The target was the ribosomal protein/NADH dehydrogenase domain-containing protein from Saccharomycetales.

Target sequence: MSKFVIPTALKELRFHLSQTGEASIPVRNFLTKNYPSLKTQSNYKLPILIRESYGIPPTLTARFERGEEVKTSLEGLDEAGVEKALNELLKR

Starting binder: GELLKEFKEKDKLEIIRKDDYFVDFDLDGHPIFIDIEKEGNGAKIFVNSFNPISPKTKEKAIEIAEELAKELGI

A model of the two together, with the target as the first chain:
């Protein structure tokens, strides 16, 4: 399985998801399995915020140094797709 | 406060931006995420998890969040 490479420039990850919606099931499953690894590989210094978002598709936002933010939709992705989307975002 | 001290000693309290605070911890087998945002003269408190949590667990989490906000002076 891919491991996560957390860049030092990354300051915050934010997942918007529904705790009950079917569209967020893959994102919730991904986080349930991988959140510990994300915290470990960032040396417990990366805030990973989980926000309930009614009425919008699941979304991932990364905030980097100097306030740059990159956002990507997680709508329609399976667990592996969510992992890939996160890793693509982390490579910035 | 004792709660704030505990989170700091466990390296669980994170400052996201000026006056924005984040903690995560396990409660009743669920990861719980508390986000406290200062807004004007008050605060927004978010208590979240990846999945639905029982009303009993949510009540505990809300009590922790409120006490933490109080200890932070918010």
């Amino acid at each position: 399985m891919s491991k996560f490479v957390i860049p030092t420039a990354l300051k915050e990850l934010r997942f918007h998801l529904s705790q009950t919606g079917e569209a967020s099931i893959p994102v919730r499953n991904f986080l349930t399995k991988n959140y510990p690894s994300l915290k470990t590989q960032s040396n417990y210094k990366l805030p990973i915020l989980i926000r309930e978002s009614y009425g919008i598709p699941p979304t991932l936002t990364a905030r980097f140094e100097r306030g740059e933010e990159v956002k990507t939709s997680l709508e329609g992705l399976d667990e592996a797709g969510v992992e890939k989307a996160l890793n693509e975002l982390l490579k910035r | 406060g004792e709660l704030l001290k505990e989170f700091k000693e466990k390296d669980k309290l994170e400052i996201i931006r000026k006056d924005d605070y984040f903690v995560d911890f396990d409660l009743d087998g669920h990861p719980i995420f508390i986000d406290i945002e200062k807004e004007g003269n008050g605060a927004k408190i978010f208590v979240n998890s990846f999945n639905p949590i029982s009303p009993k667990t949510k009540e505990k989490a809300i009590e922790i969040a409120e006490e933490l906000a109080k200890e932070l002076g918010i």

Every structure and outcome below was computed by a prediction model, and none has been tested in the laboratory.

## Step 1: E14I, F22W, D35R and E37Q

These four mutations, spread over the binder's first three strands, gave a poorer predicted binder than the starting design, which stayed the current lead. In the lead, E14 formed a salt bridge with the target's K39, D35 and E37 both paired with its R51, and F22 packed on its L49. The variant had no pose reliable enough to show new contacts. A likely factor is charge: the set removed three acidic side chains facing basic residues, and D35R put a positive charge opposite R51. The effect of F22W cannot be separated out.

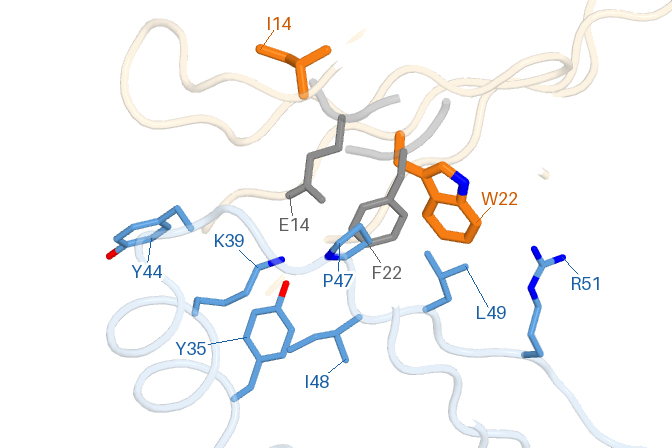
Close-up of E14I and F22W, with the old side chains in gray, the new ones in orange and target residues, including K39, P47 and L49, in blue. These views use one predicted model apiece and draw its polar contacts as dashes; the description keeps to bonds found in a majority of the models.

## Step 2: N51L

Changing this loop residue from polar to greasy left the predicted binding about the same, and the lead was kept. N51 had hydrogen-bonded to the target's R28. L51 could not, and it made only slight contact with the target's T32. Since losing the hydrogen bond cost so little, it probably contributed little to the prediction on its own.

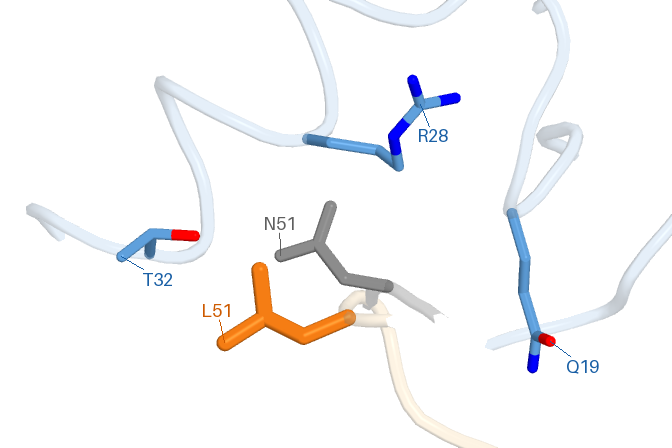
Close-up of N51L, with target residues Q19, R28 and T32.

## Step 3: F50I

This single mutation, in the loop after strand 4, was expected to enhance affinity, and F50I became the current lead. F50 had packed on the target's L31, T32, Y35 and I50. The smaller I50 of the binder kept L31 and the target's I50, gave up T32 and Y35, and gained R28. Elsewhere, D11 formed a salt bridge with K45, the S49 side chain hydrogen-bonded to Q19, and E14 exchanged its salt bridge with K39 for packing on K45. A medium-sized aliphatic side chain may suit this greasy patch better than a bulky ring, though the shifts elsewhere could also have helped.

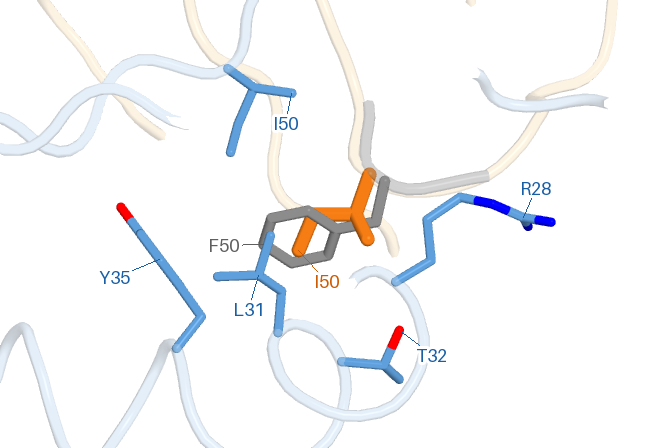
Close-up of F50I, with target residues R28, L31, T32, Y35 and I50.

## Step 4: I16M

On strand 1, I16M made no real difference to predicted binding, so the lead did not change. Both side chains packed on the target's P47 and L49. The backbone hydrogen bond from position 16 to R63 was lost, while D35 gained packing on L49. Methionine is also greasy and of similar size, which probably explains why the swap was tolerated.

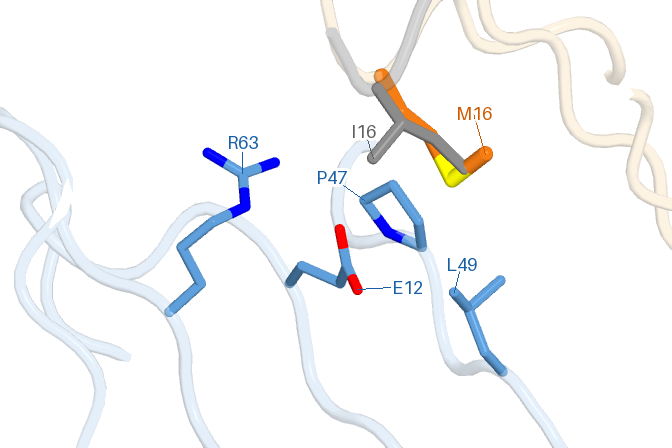
Close-up of I16M, with target residues E12, P47, L49 and R63.

## Step 5: R17Q, D35V, F46L and I50L

Together, these mutations made the design much less likely to bind, by the model, and the lead was retained. In that lead, D35 paired with the target's R51, F46 packed on the same arginine, and the binder's I50 covered R28, L31 and the target's I50. R17 sat near two like charges, R14 and R63. No trustworthy pose emerged for the variant. Losing the negative charge of D35 beside R51 is one plausible cause, but four changes at once leave the blame shared.

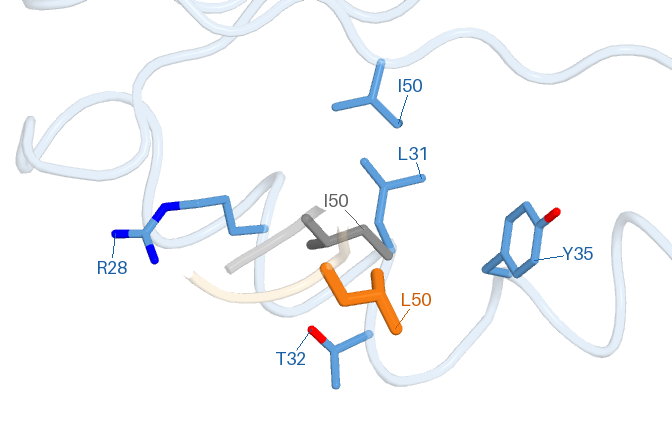
Close-up of I50L, with the variant laid onto the earlier design's pose and target residues R28, L31, T32, Y35 and I50.

## Step 6: F46Q, N48I, I50Y and P52T

This set, running from strand 4 into the following loop, was a poorer predicted binder, and the lead stood. Before the change, F46 lay on the target's R51, N48 hydrogen-bonded to the backbone of the target's I50 and packed on it, the binder's I50 held its greasy patch, and P52 packed on Q19. The variant's placement was too uncertain to say what replaced these contacts. N48I did remove a side chain able to hydrogen-bond, which may have contributed.

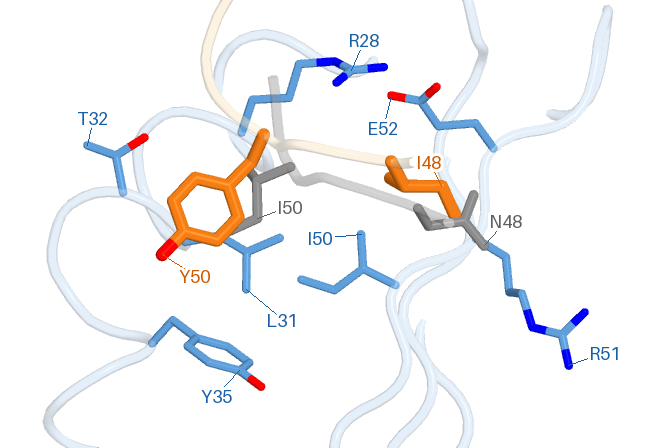
Close-up of N48I and I50Y, with target residues including R28, L31, Y35, I50 and E52.

## Step 7: D35E

Lengthening this strand 3 acid by one carbon left the design level with the lead, which was not replaced. E35 kept the salt bridge with the target's R51 and added packing on L49. The negative charge was preserved, and that is probably what mattered most here.

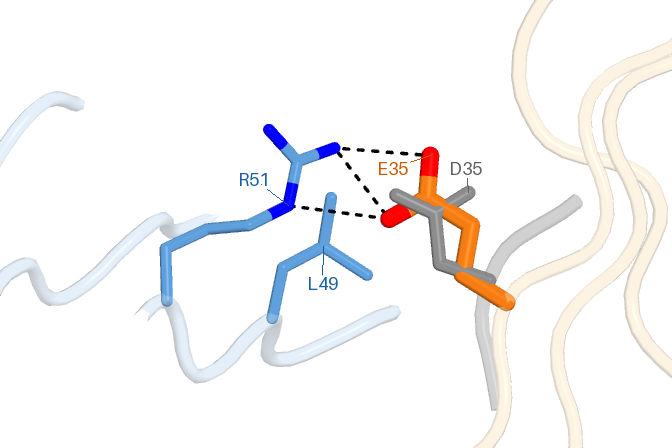
Close-up of D35E, with target residues L49 and R51.

## Step 8: I16L, N48V, S49E and I50L

With these four mutations the design was expected to have reduced affinity, and the lead was kept. L16 still packed on P47 and L49 but lost the backbone hydrogen bond to R63. V48 packed on the target's I50 and E52 without N48's hydrogen bond to the backbone of I50. S49 had bonded to Q19 through both backbone and side chain, whereas E49 made only a backbone hydrogen bond, to R28. L50 packed on L31, T32 and the target's I50. Contacts from D11 and E14 to K45, and from F22 to P47, also disappeared. The loss of polar contacts at 48 and 49 may have weighed against the set, but no single mutation can be singled out.

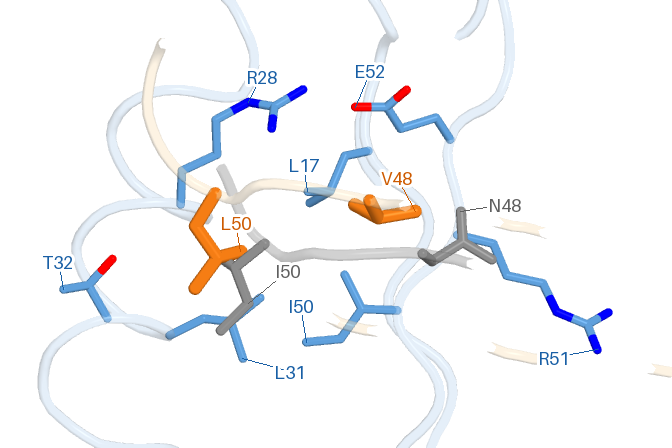
Close-up of N48V and I50L, with target residues including R28, L31, T32, I50 and E52.

## Step 9: F46M, N48L, S49T and I50A

Another combination across strand 4 and its loop, this one also came out as a poorer predicted binder, leaving the lead in place. The positions affected were those that held R51, the backbone of the target's I50, Q19, and the greasy patch around R28 and L31. Their new contacts could not be read with confidence. I50A cut away most of a greasy side chain, which plausibly reduced burial, though the other three changes may have mattered as much.

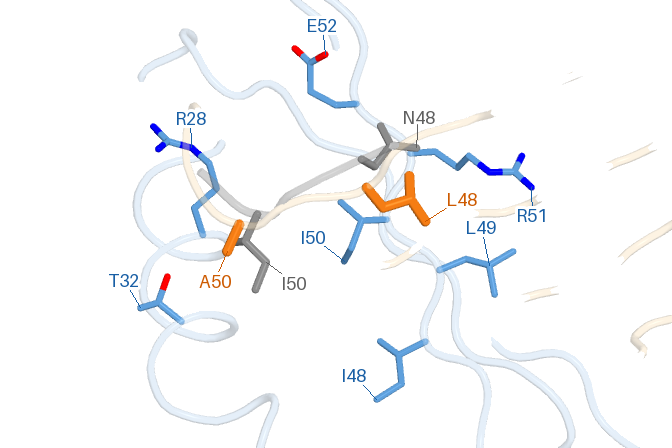
Close-up of N48L and I50A, with the variant laid onto the earlier design's pose and target residues including R28, T32, I50 and E52.

## Step 10: K10Y and F22L

This pair was more likely to bind, by the model, and became the current lead. Position 10, in helix 1, had no steady target contact before or after. On strand 2, F22 had packed on P47, I48 and L49, while L22 touched only P47. E14 returned to its salt bridge with K39, I16 packed on E12, and D35 packed on L49, while the contacts of D11 and E14 with K45 were lost. The contacts do not clearly explain the gain, nor do they show which mutation brought it.

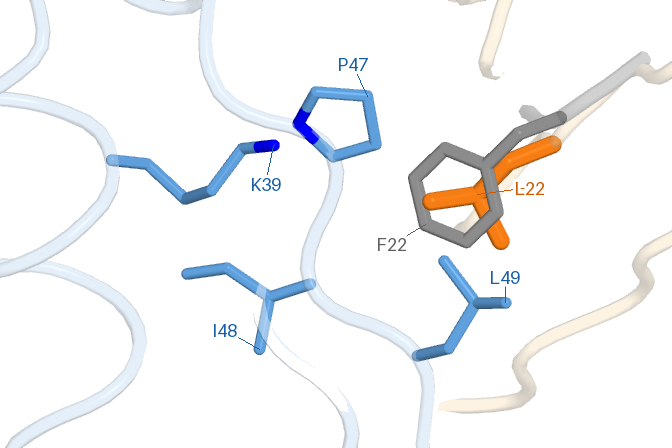
Close-up of F22L, with target residues K39, P47, I48 and L49.

## Step 11: L22S, F33W, I50K and P52V

These mutations produced a far poorer predicted binder, and the lead was unchanged. L22 had packed on P47, F33 on Y35 and the target's I50, the binder's I50 on R28, L31 and the target's I50, and P52 on Q19. The model found no dependable arrangement for the replacements. I50K probably hurt, since it put a positive charge in a greasy spot next to R28, but its share is unknown.

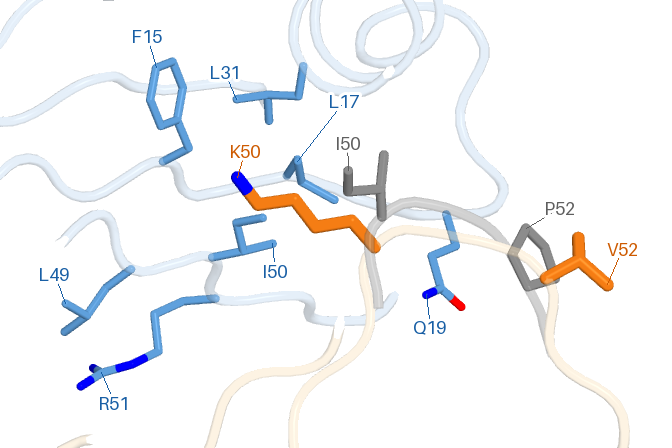
Close-up of I50K and P52V, with the variant laid onto the earlier design's pose and target residues including Q19, L31 and I50.

## Step 12: E14Q, I15Y, F33I and F46W

Taken together, these four mutations neither raised nor lowered predicted binding appreciably, and the lead was kept. Q14 exchanged the salt bridge with K39 for a hydrogen bond to it, plus one to the backbone of Y44. Y15 touched P47 only lightly, as I15 had. I33 still packed on Y35 and the target's I50, and W46 still packed on R51. D24 gained a salt bridge with K39 and L22 gained packing on L49, but S49 lost its hydrogen bonds to Q19, bonding through its backbone to R28 instead, and the binder's I50 lost R28. The replacements largely preserved the kind of contact at each position, which may be why the set broke even.

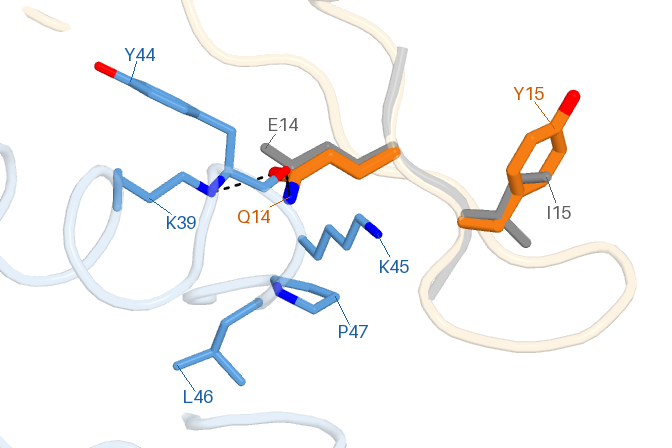
Close-up of E14Q and I15Y, with target residues K39, Y44, K45, L46 and P47.

## Step 13: F46E

Swapping this strand 4 aromatic for an acid was expected to reduce affinity, so the lead stood. F46 had packed on the target's R51, and E46 formed a salt bridge with it instead. D11 gained packing on Y44, but I16 lost E12, R17 lost R63, and D35 lost L49. The new charge pair apparently did not make up for the large greasy surface that was removed.

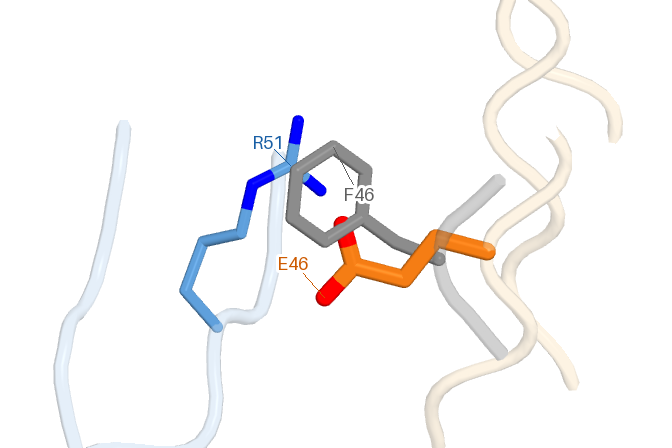
Close-up of F46E, with target residue R51.

## Step 14: I50F

Restoring the starting residue at position 50 gave a poorer predicted binder, and the lead kept I50. F50 packed on L31, T32, Y35 and the target's I50, reaching more residues than isoleucine apart from R28. N51 meanwhile lost a hydrogen bond to T32. As with F50I in the earlier background, the smaller side chain came out ahead, so the ring may be too bulky here despite its wider contacts.

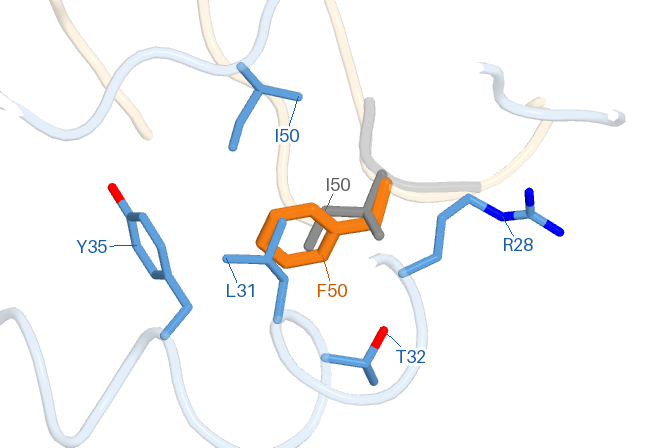
Close-up of I50F, with target residues R28, L31, T32, Y35 and I50.

## Step 15: E14D

Shortening this strand 1 acid by one carbon made the design less likely to bind, by the model, and the lead was not replaced. D14 kept the salt bridge with K39 and even packed on P47. L22 gained L49, while D35 lost it. These contacts do not account for the drop. They show only that keeping the charge was not enough.

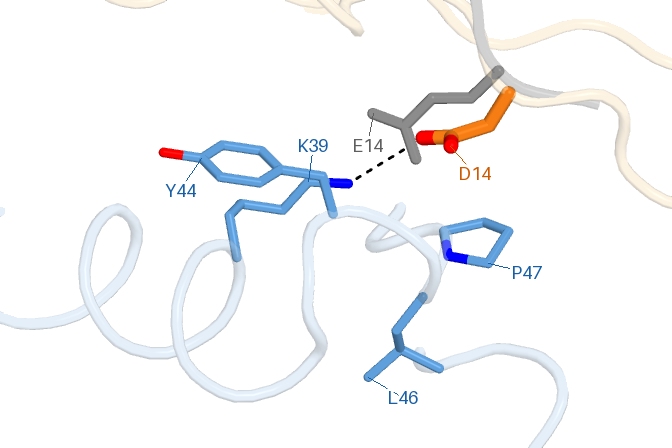
Close-up of E14D, with target residues K39, Y44, L46 and P47.

## Step 16: F7Y and P31F

This pair was a poorer predicted binder than the lead, which was retained. Position 7, in helix 1, had no steady target contact with either residue. On strand 3, P31 had none either, but F31 packed on Y35 and P36. L22 also gained L49. Against that, N48 lost a hydrogen bond to the backbone of E52, and N51 lost a backbone hydrogen bond to Q19. Those polar losses may have outweighed the new aromatic packing, though F7Y could also have played a part.

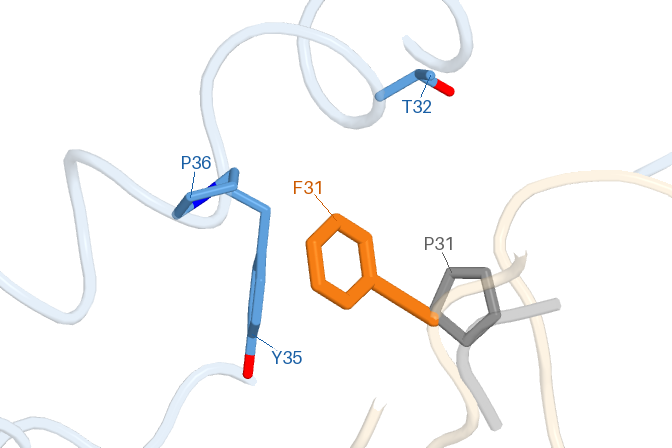
Close-up of P31F, with target residues T32, Y35 and P36.

## Step 17: F46Q

Here a neutral polar side chain replaced F46, and affinity was expected to fall, so the lead was kept. Q46 had only slight contact with R51, where the phenylalanine had packed firmly. I16 lost E12, R17 lost R63, and D35 lost L49, the same three losses seen with F46E. Glutamine offers less greasy surface, a likely reason for the drop.

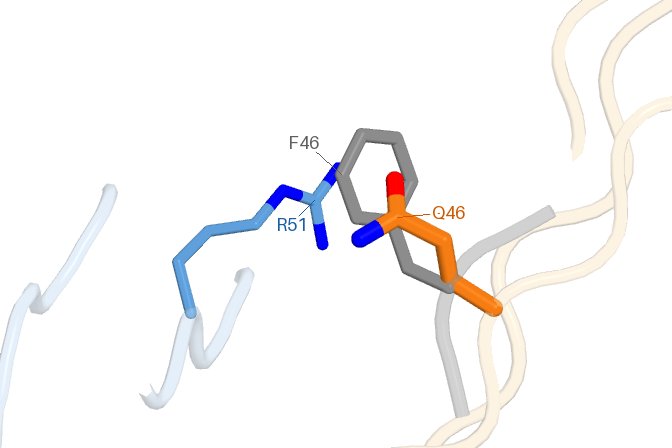
Close-up of F46Q, with target residue R51.

## Step 18: E14H, D20E, D24E and P31F

These four mutations gave a far better predicted binder and became the current lead. H14 packed on K45 and P47 in place of E14's salt bridge with K39. On strand 2, E24 kept the hydrogen bond to Y35 and formed its own salt bridge with K39, while E20 gained one with R51. F31 packed on T32, Y35 and P36. D11 contacted Y44 and K45, and L22 reached L49, although I16 lost E12 and L49, and R17 lost R63. The two new pairings of opposite charge probably helped, but the credit belongs to the set. P31F had not improved the design when paired with F7Y.

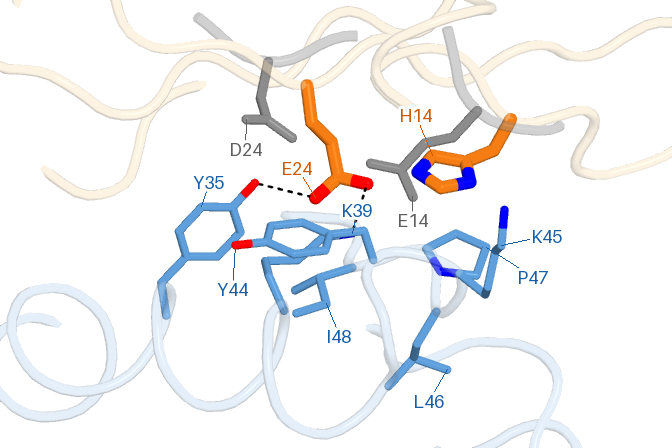
Close-up of E14H and D24E, with target residues including Y35, K39, K45 and P47.

## Step 19: D11G

This loop mutation, just after helix 1, was expected to enhance affinity further, and it was carried into the lead. D11 had packed on Y44 and formed a salt bridge with K45. G11, with no side chain, only grazed Y44. F33 gained packing on I48, a small addition beside what was lost. The contacts do not explain the improvement, though they suggest that the D11 salt bridge was dispensable.

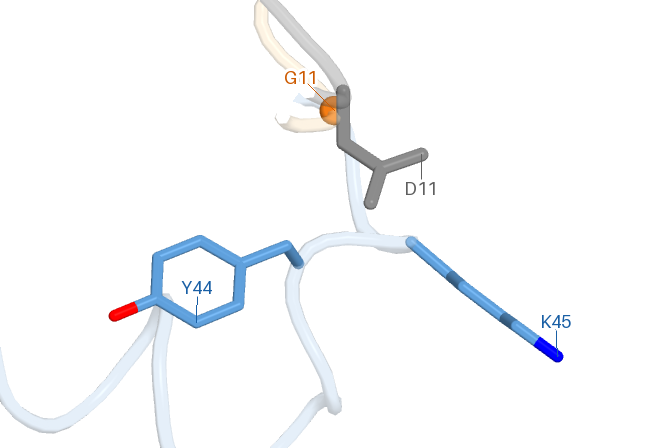
Close-up of D11G, with target residues Y44 and K45.

## The best design

The last lead was the best of the series, a far better predicted binder than the starting design, with a confidently modelled interface. It combined K10Y, D11G, E14H, D20E, F22L, D24E, P31F and F50I.

Final binder: GELLKEFKEYGKLHIIRKDEYLVEFDLDGHFIFIDIEKEGNGAKIFVNSINPISPKTKEKAIEIAEELAKELGI

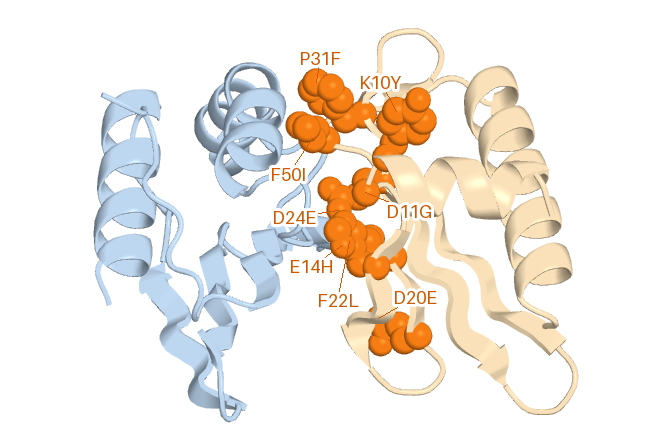
The whole final complex, with the target in pale blue, the binder in pale orange, and the side chains that differ from the start as orange spheres.

## What this target wants from a binder

The predictions favor a greasy core edged with acidic side chains. At position 50, beside the target's R28 and L31, they favor isoleucine: it beat phenylalanine in both single comparisons, while leucine, tyrosine, alanine and lysine appeared only in sets that did worse. Position 46 calls for an aromatic side chain over R51. Glutamate and glutamine each did worse there alone, and tryptophan was tolerated within a set.

The target's basic residues favor acids opposite them. At position 35, aspartate and glutamate served equally well against R51, while arginine and valine occurred only in losing sets. Glutamates at 20 and 24, facing R51 and K39, came with the largest gain, though only alongside E14H and P31F. Position 14 is less simple: aspartate alone did worse than glutamate, yet histidine belonged to that best set.

Greasy side chains also suit positions 16, 22 and 33, near P47, L49, Y35 and the target's I50. N48, S49 and P52 are best left alone, because every set that changed them did worse, although none was tested singly. N51 matters less, since its leucine variant held level. Phenylalanine at 31 remains uncertain, having appeared in one losing set and one winning set.

What the predictions advise against is trading the aromatic at 46 for a polar or charged group, putting a bulky ring at 50, or assuming that every added contact helps. Some changes gained contacts and did worse, and D11G lost a salt bridge and did better.